The target was an Asp23/Gls24 family envelope stress response protein from Cytobacillus.

Target sequence: MRLLDYSNPETKKVTKYIISSIVESNIKYVANSEDEQERITLLKKSSDDVSIFFFEDYIYITAKLSVYAYKGLITDLLIIQKQVMEEIRLFTGLICEGVNLQIEKCMLMAGEKKKDA

Starting nanobody, numbered sequentially along the chain: QVQLVESGGGSVQAGGSLRLSCAASGNISSLFAMGWFRQGPGKEREGVASIFVKFGFTYYTDSVKGRFTISQDNAKNTIYLQMNSLKPEDTAMYFCAGSQYSRAFRLDPSAINYWGRGTQVTVSS

A model of the two together, with the target as the first chain:
Amino acid sequence: MRLLDYSNPETKKVTKYIISSIVESNIKYVANSEDEQERITLLKKSSDDVSIFFFEDYIYITAKLSVYAYKGLITDLLIIQKQVMEEIRLFTGLICEGVNLQIEKCMLMAGEKKKDA
Amino acid sequence: QVQLVESGGGSVQAGGSLRLSCAASGNISSLFAMGWFRQGPGKEREGVASIFVKFGFTYYTDSVKGRFTISQDNAKNTIYLQMNSLKPEDTAMYFCAGSQYSRAFRLDPSAINYWGRGTQVTVSS
Repeated sequence: MRLLDYSNPETKKVTKYIISSIVESNIKYVANSEDEQERITLLKKSSDDVSIFFFEDYIYITAKLSVYAYKGLITDLLIIQKQVMEEIRLFTGLICEGVNLQIEKCMLMAGEKKKDA
Repeated sequence: QVQLVESGGGSVQAGGSLRLSCAASGNISSLFAMGWFRQGPGKEREGVASIFVKFGFTYYTDSVKGRFTISQDNAKNTIYLQMNSLKPEDTAMYFCAGSQYSRAFRLDPSAINYWGRGTQVTVSS
């Protein structure tokens, strides 16, 4: 049984922190687990990059991202989106109507293809 | 980089109780979730319970809800599984699991980064 009152401002703050943690964890799982370089991050690396719209028992989420361009970026974003929606329902009990992964910065990979030396 | 060591296994009569412990060491600040899996004779390894170590949320597989309780002691970097009202069907090797990923919270074994060696629990009728 869930005891959280999502209409309460303090509960909304805790929920935002939980959701931003879920977003960051899925980014690591999908995009960053194979490389040392962070290819996708929250724009400011902060829960402030995650906005939640609450409406009755459902929510809509926007996460502001900084990304590097790489093959598979769009596929990875789609996977992250799906996994985040699944986990939010598990943790919060709220129906997540959508996860908008908003690309605010897109950069080329530094040293992506260093010339042969 | 994280080591997990289980203890507390043993034999008990049906209806009895046992408490498992799992101590974590190493780079434990990287952990998002910890939990317990079990594998019975001739069965696949299945999730039992998990805990979201930063926030304390818990998740249980349906067959143990109301009987098992997962908990944590942050000062000792240890999780526990209190198993009450034990049934012969609970007989299994119990494995501690740790993960840096939230996906492990729903007991997805593919998201587990670290496994303990396991501790045997035997419930006799």

All structures and binding outcomes here were computed rather than measured.

## Round 1: Phe105Leu + Arg106Lys

In the binder's CDR3, Phe105 rested against target Leu90 and Phe91, and Arg106 against Leu90. The mutations yielded a binder predicted to grip far more firmly than the starting design, and it became the running best. Leu105 kept only Phe91, while Lys106 touched both residues and formed a salt bridge with target Glu86. That charge pair may have helped, though neither mutation was tested alone.

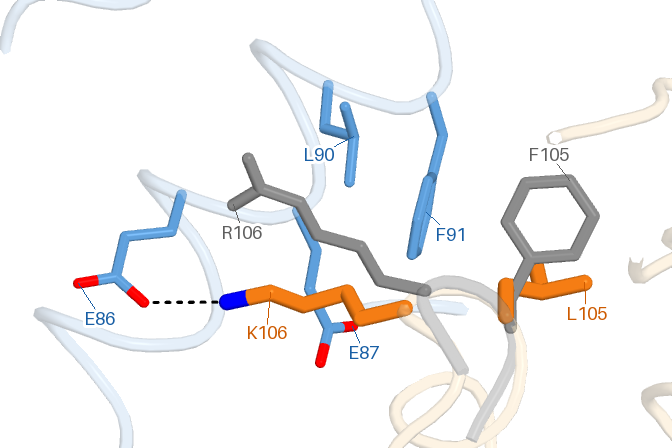
Phe105Leu + Arg106Lys near target Glu86, Leu90 and Phe91, with old side chains gray, new ones orange and target residues blue. Each close-up shows one of several predicted models, with close polar atoms joined by dashes; the discussion ignores those that don't recur across predictions.

## Round 2: Tyr59Trp + Arg103Lys + Leu105Ile

CDR2's Tyr59 and CDR3's Leu105 touched target Phe91, while Arg103 lay against target Tyr29 and Gln83 and paired with Glu87. In this variant, predicted recognition was far poorer than in the running best. Lys103 held only Tyr29, Trp59 grazed target Leu90, and Ile105 stayed on Phe91. Binder positions 103 and 106 both lost their salt bridges, a plausible cause.

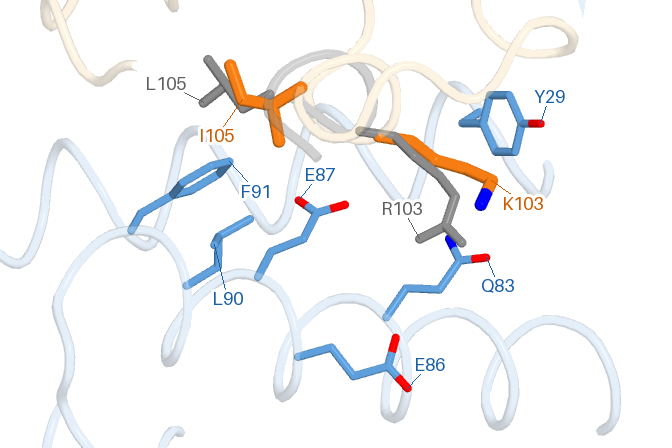
Arg103Lys + Leu105Ile near target Tyr29, Gln83, Glu87 and Phe91.

## Round 3: Arg103Glu + Ser110Gln

In CDR3, Arg103 bridged to target Glu87, and Ser110 hydrogen-bonded to target Tyr29. Once both mutations were in, predicted affinity fell far below that of the running best. The binder could not be placed reliably. A carboxylate near target Glu86 and Glu87 would probably be repelled, although Gln110 may also have contributed.

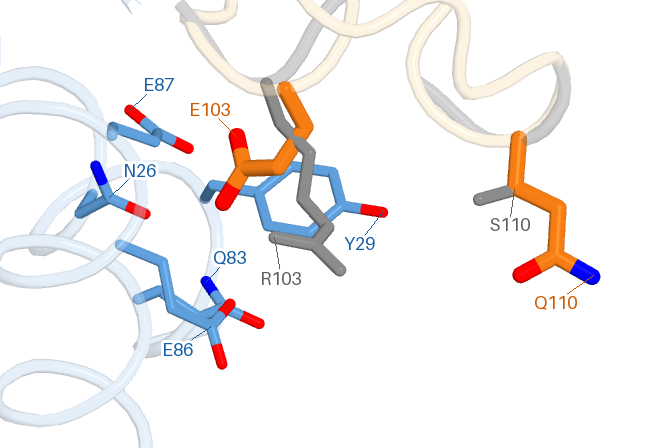
Arg103Glu + Ser110Gln laid onto the earlier pose, near target Tyr29, Glu86 and Glu87.

## Round 4: Leu105Trp

The binder's Leu105 sat against target Phe91. Assessed computationally, the variant bound much less strongly than the running best. Trp105 reached target Leu90 as well as Phe91, and binder Phe52 and Phe57 gained contact with Phe91 as Lys106 lost it. The bulky indole may have forced a less favorable arrangement despite the added contacts.

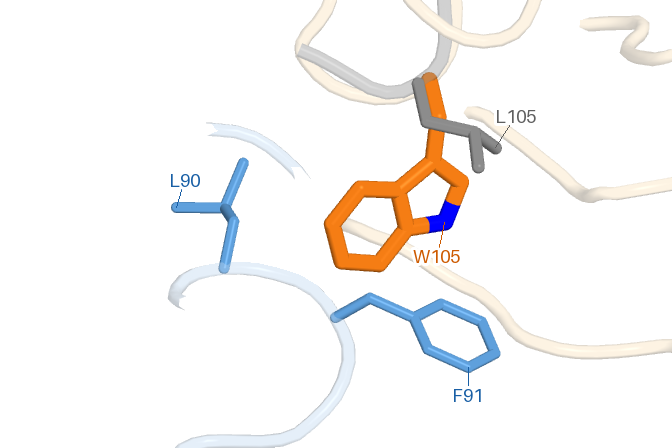
Leu105Trp beside target Leu90 and Phe91.

## Round 5: Phe32Gln + Phe55Trp

CDR1's Phe32 lay over target Ser21 and Ser25, and CDR2's Phe55 over Tyr17 and Ile18 of the same target helix. Modelled engagement faded sharply relative to the running best. With no dependable complex to inspect, either a polar residue at 32 or an oversized ring at 55 could have been responsible.

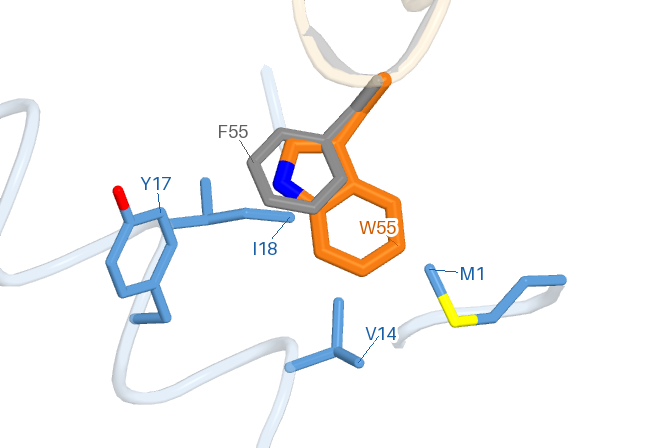
Phe55Trp laid onto the earlier pose, near target Val14, Tyr17 and Ile18.

## Round 6: Lys54Trp

Lys54 in CDR2 lay along target Tyr17 and hydrogen-bonded to it. The variant was predicted to engage the target less strongly than the running best did. Trp54 found no lasting partner. Lysine's flexible chain and terminal amine can meet both the ring and hydroxyl of a tyrosine, which the rigid indole apparently could not do here.

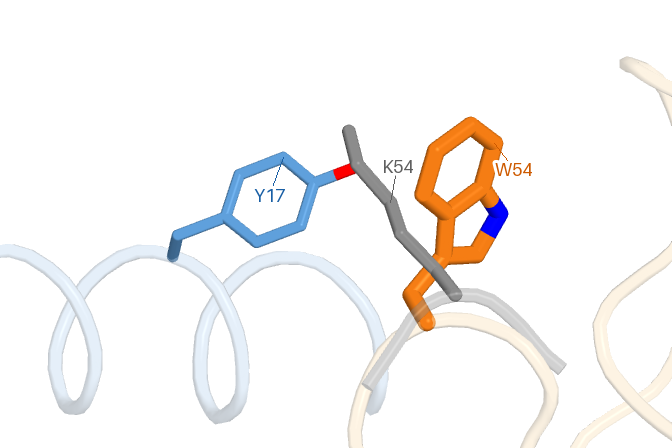
Lys54Trp beside target Tyr17.

## Round 7: Phe55Arg + Ser102Thr

Binder Phe55 covered target Tyr17 and Ile18, while CDR3's Ser102 hydrogen-bonded to target Ser25, Asn26 and Glu87. The pair yielded a binder expected to grip far less firmly than the running best. No trustworthy binding geometry emerged. Putting a charge on a hydrophobic patch may have been costly, but this round could not separate the two mutations.

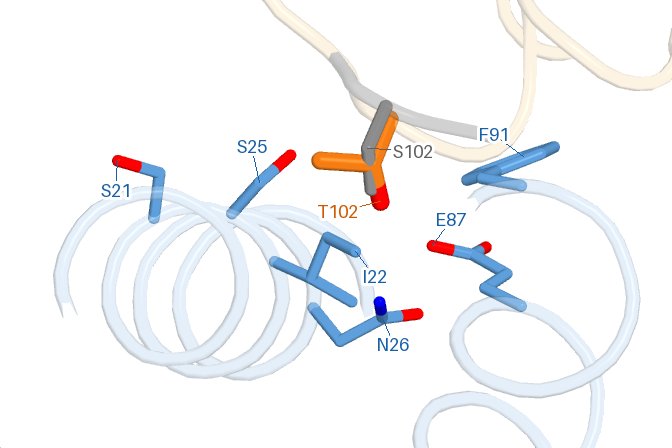
Ser102Thr laid onto the earlier pose, near target Ser25, Asn26 and Glu87.

## Round 8: Tyr101Gly + Ser102His

In CDR3, Tyr101 leaned on target Lys28 and Tyr29, next to the hydrogen bonds of binder Ser102. Predicted recognition was much poorer than in the running best, and the binder's position was uncertain. Glycine removed an aromatic surface and probably loosened the loop, while histidine may have been too large for the serine's site.

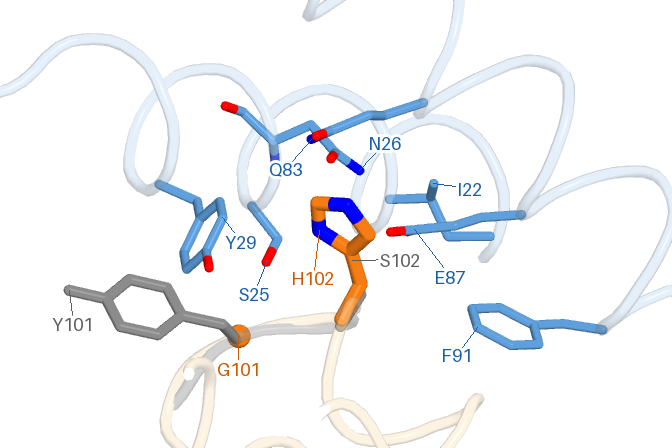
Tyr101Gly + Ser102His laid onto the earlier pose, near target Ser25, Tyr29 and Glu87.

## Round 9: Lys54Phe + Ser102Tyr

Binder Lys54 hydrogen-bonded to target Tyr17, and Ser102 to target Ser25, Asn26 and Glu87. With both aromatics in place, computed affinity was far lower than for the running best. The complex could not be modelled convincingly. Phenylalanine lacks lysine's donor group, and tyrosine probably carried its hydroxyl too far out to replace serine's.

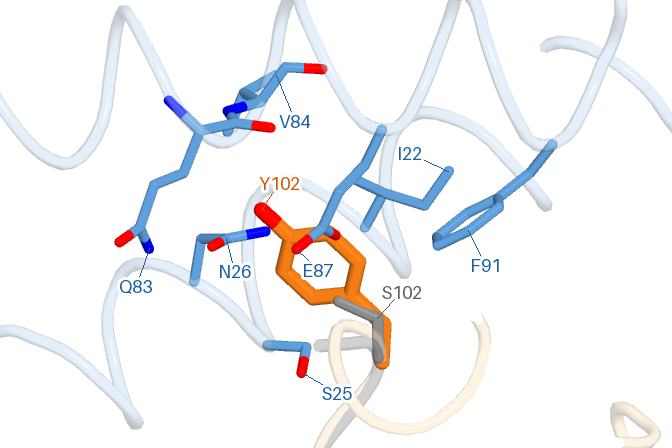
Ser102Tyr laid onto the earlier pose, near target Ser25, Asn26 and Glu87.

## Round 10: Phe55Leu + Tyr59Ser

In CDR2, Phe55 contacted target Tyr17 and Ile18, and Tyr59 met target Phe91. When binding was modelled, the variant bound less strongly than the running best. Leu55 retained only Ile18, Ser59 made no consistent contact, and binder Lys106 lost Phe91. The smaller side chains likely buried less hydrophobic surface.

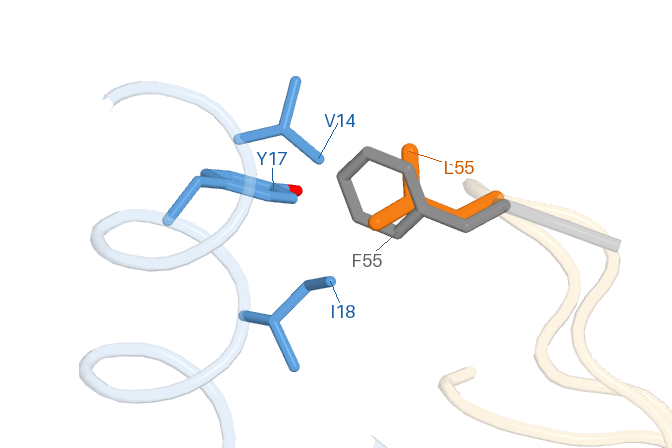
Phe55Leu near target Val14, Tyr17 and Ile18.

## Round 11: Gln100Pro + Leu105Phe

In CDR3, Gln100 hydrogen-bonded to target Lys28, and Leu105 touched target Phe91. Predicted engagement faded compared with the running best. Pro100 lost the bond and only brushed target Ser25. Phe105 added target Leu90, and binder Phe32, Phe52 and Phe57 gathered on Phe91 as Lys106 left it. Either proline's backbone constraint or this repacking could have explained the decline.

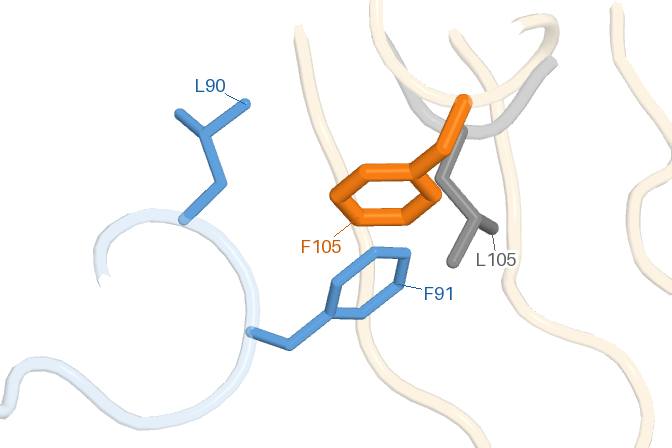
Leu105Phe beside target Leu90 and Phe91.

## Round 12: Ser102Thr + Lys106Val

Binder Ser102 hydrogen-bonded to target Ser25, Asn26 and Glu87, while Lys106 paired with target Glu86 and touched Leu90 and Phe91. In the prediction, the variant engaged the target more strongly than the running best did, and both mutations were carried forward.

Thr102 gave up the Asn26 bond but kept the others and nestled against target Ile22 and Ser25. Val106 held Leu90 and Phe91 without the salt bridge. Closer nonpolar packing may have outweighed the lost polar contacts. Since threonine was tolerated here, Phe55Arg became the likelier culprit in round 7.

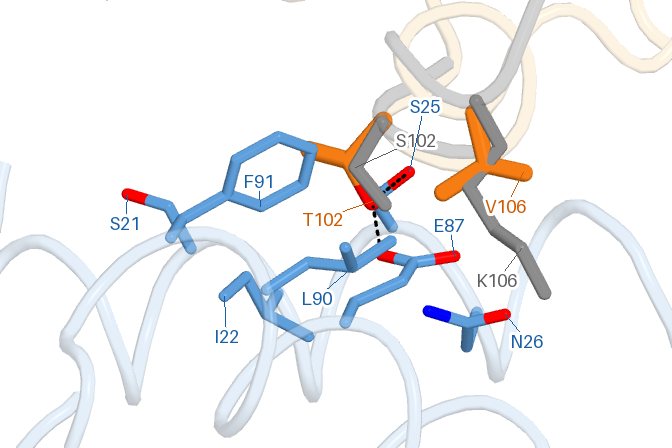
Ser102Thr + Lys106Val near target Ile22, Ser25, Glu87, Leu90 and Phe91.

## Round 13: Gln100Ile

Binder Gln100 now only skimmed target Ser25 and Glu34. The mutation yielded a binder predicted to grip about as firmly as the running best, and it was not kept. Ile100 made only glancing contact with Ser25, suggesting that neither side chain contributed much.

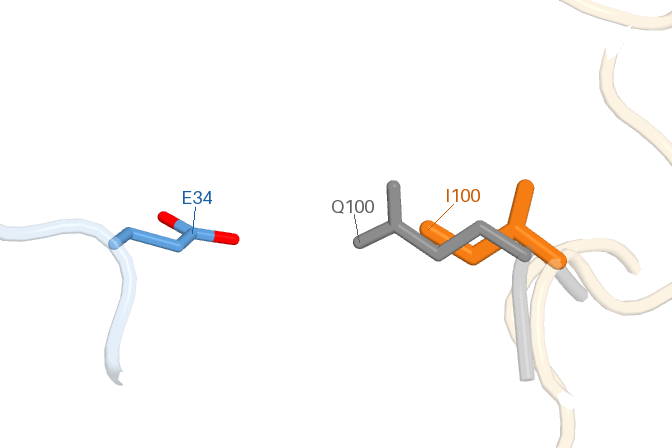
Gln100Ile near target Glu34.

## Round 14: Phe57Leu + Leu105Phe + Ser110Gly

CDR2's Phe57 touched target Met1 and Ile18, Leu105 met target Phe91, and Ser110 hydrogen-bonded to target Tyr29. In this variant, predicted recognition was better, making it the new running best.

Leu57 only brushed Ile18 and Phe91, Phe105 stayed on Phe91, and Gly110 bonded to Tyr29 through its backbone. Binder Phe52, Lys54 and Phe55 gained target Phe91, Tyr17 and Val14, respectively, while binder Phe32 lost target Ser25. CDR2 may have settled more snugly, though no single mutation could be credited.

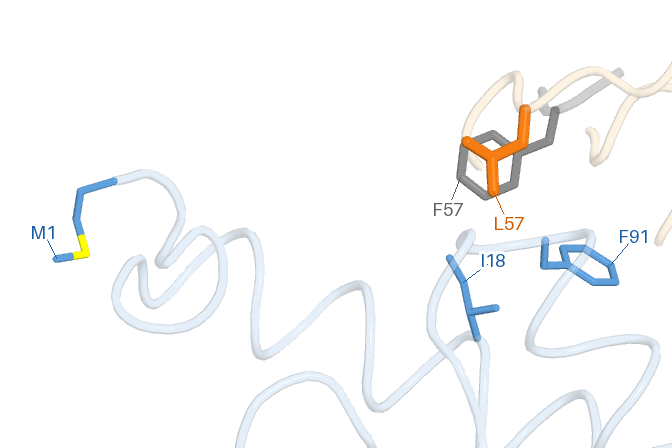
Phe57Leu near target Met1, Ile18 and Phe91.

## Round 15: Arg103Val

Binder Arg103 lay against target Tyr29 and Gln83 and now bridged to both Glu86 and Glu87. Once valine replaced it, expected affinity dropped far below that of the running best, and no reliable complex was obtained. This change isolated position 103, where valine presumably lacked both the reach and the charge to serve the acidic pair.

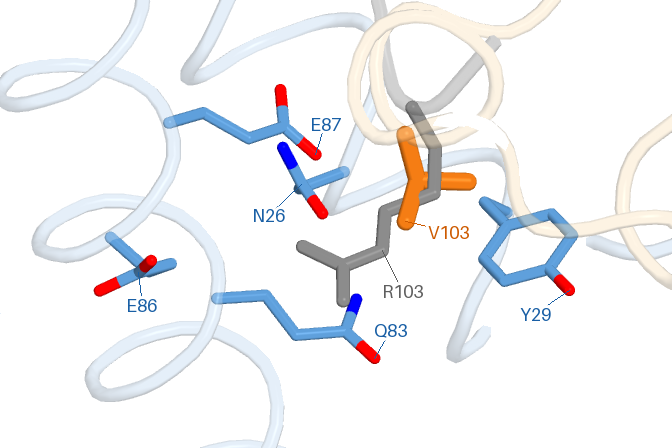
Arg103Val near target Tyr29, Gln83, Glu86 and Glu87.

## Round 16: Phe32Leu

Phe32 in CDR1 rested only on target Ser21 by this point. Assessed computationally, the variant bound more strongly than the running best and replaced it. Leu32 merely grazed target Ser25, so the contacts did not explain the gain. Perhaps the smaller side chain left its neighbors more room.

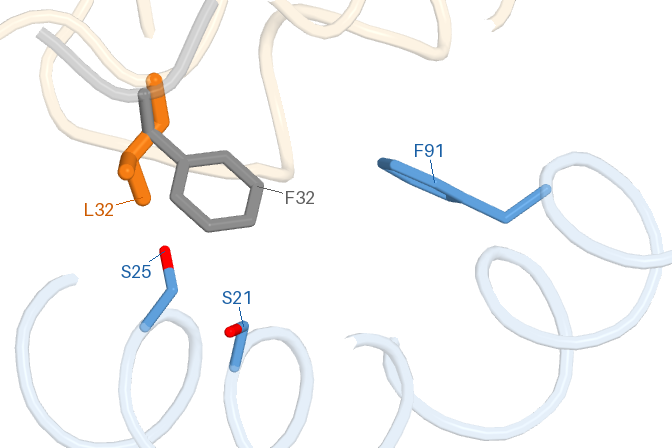
Phe32Leu near target Ser21, Ser25 and Phe91.

## Round 17: Phe52Leu + Arg103Ser

CDR2's Phe52 pressed on target Phe91, and Arg103 paired with target Glu86 and Glu87. Predicted engagement faded steeply against the running best, leaving the binding mode unresolved. Losing arginine's salt bridges was the likely cause, given round 15, although the missing ring at 52 may have added to it.

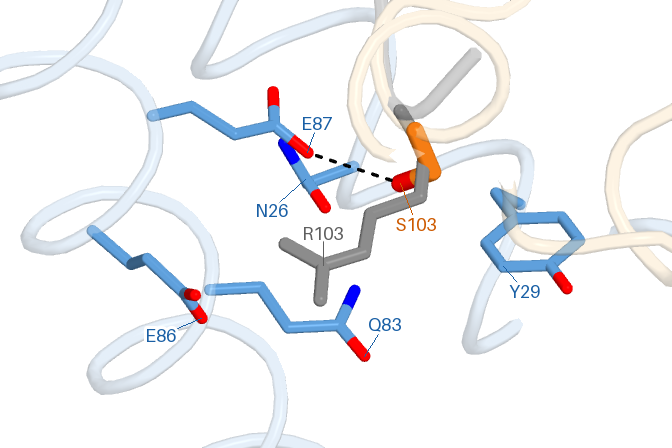
Arg103Ser near target Tyr29, Glu86 and Glu87.

## Round 18: Leu57Ser + Phe105Ile

Binder Leu57 touched Arg2 in a target loop, and Phe105 sat on target Phe91. The variant was modelled as engaging the target less strongly than the running best did. Both new residues contacted Phe91, and Ser57 hydrogen-bonded to its backbone. However, binder Thr102 lost target Ser21, Val106 lost target Glu87, and Gly110 lost its bond to target Tyr29, suggesting that CDR3 had shifted unfavorably.

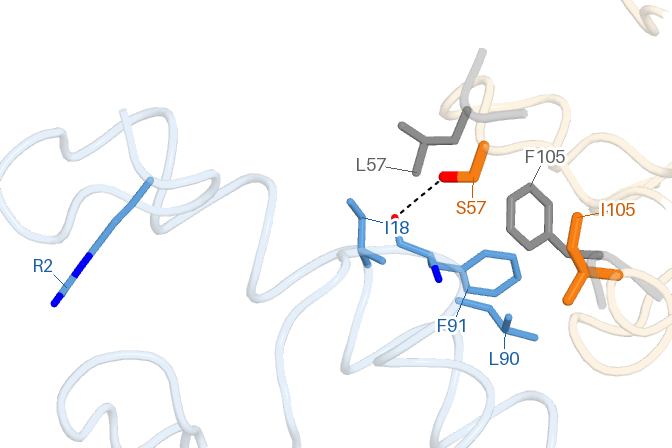
Leu57Ser + Phe105Ile near target Arg2, Ile18, Leu90 and Phe91.

## The overall best and what the predictions favored

The best design came from round 16 and was predicted to bind far better than the start. It carried Phe32Leu + Phe57Leu + Ser102Thr + Arg106Val + Ser110Gly, with position 105 back at its original phenylalanine.

Final sequence: QVQLVESGGGSVQAGGSLRLSCAASGNISSLLAMGWFRQGPGKEREGVASIFVKFGLTYYTDSVKGRFTISQDNAKNTIYLQMNSLKPEDTAMYFCAGSQYTRAFVLDPGAINYWGRGTQVTVSS

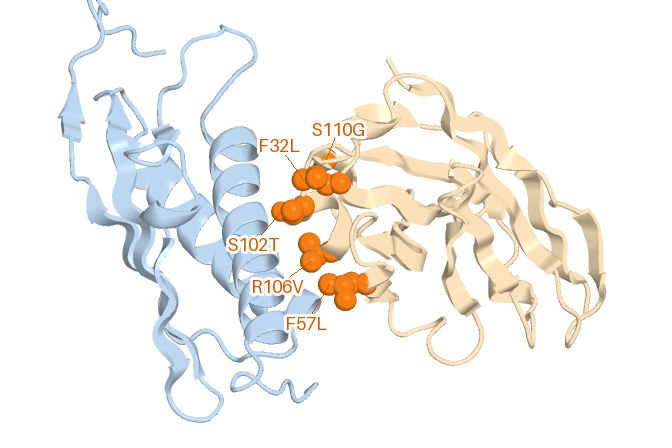
The final complex, with the target pale blue, the binder pale orange and side chains that differ from the start as orange spheres.

The predictions favored a binder that met the target's helices with a polar center and hydrophobic flanks. At the center, binder position 102 suited a small hydroxyl side chain bonding to target Ser25 and Glu87. Position 103 called for arginine, long and positive enough to reach target Glu86 and Glu87. Every variant replacing it fared far worse, even with lysine, though only valine was tested alone.

On the flanks, binder Phe52, Tyr59, Phe105 and Val106 covered target Leu90 and Phe91, while Lys54 and Phe55 covered the patch around target Tyr17 and Ile18. Binder Tyr101, Ala111 and the Gly110 backbone held target Tyr29. Leucine was preferred to phenylalanine at binder position 32, and position 100 accepted glutamine or isoleucine.

The predictions argued most directly against removing the binder's Arg103 or placing tryptophan at 54 or 105. Less directly, because other mutations came along, they disfavored large rings at 102, isoleucine at 105, and giving up Phe55 or Tyr101.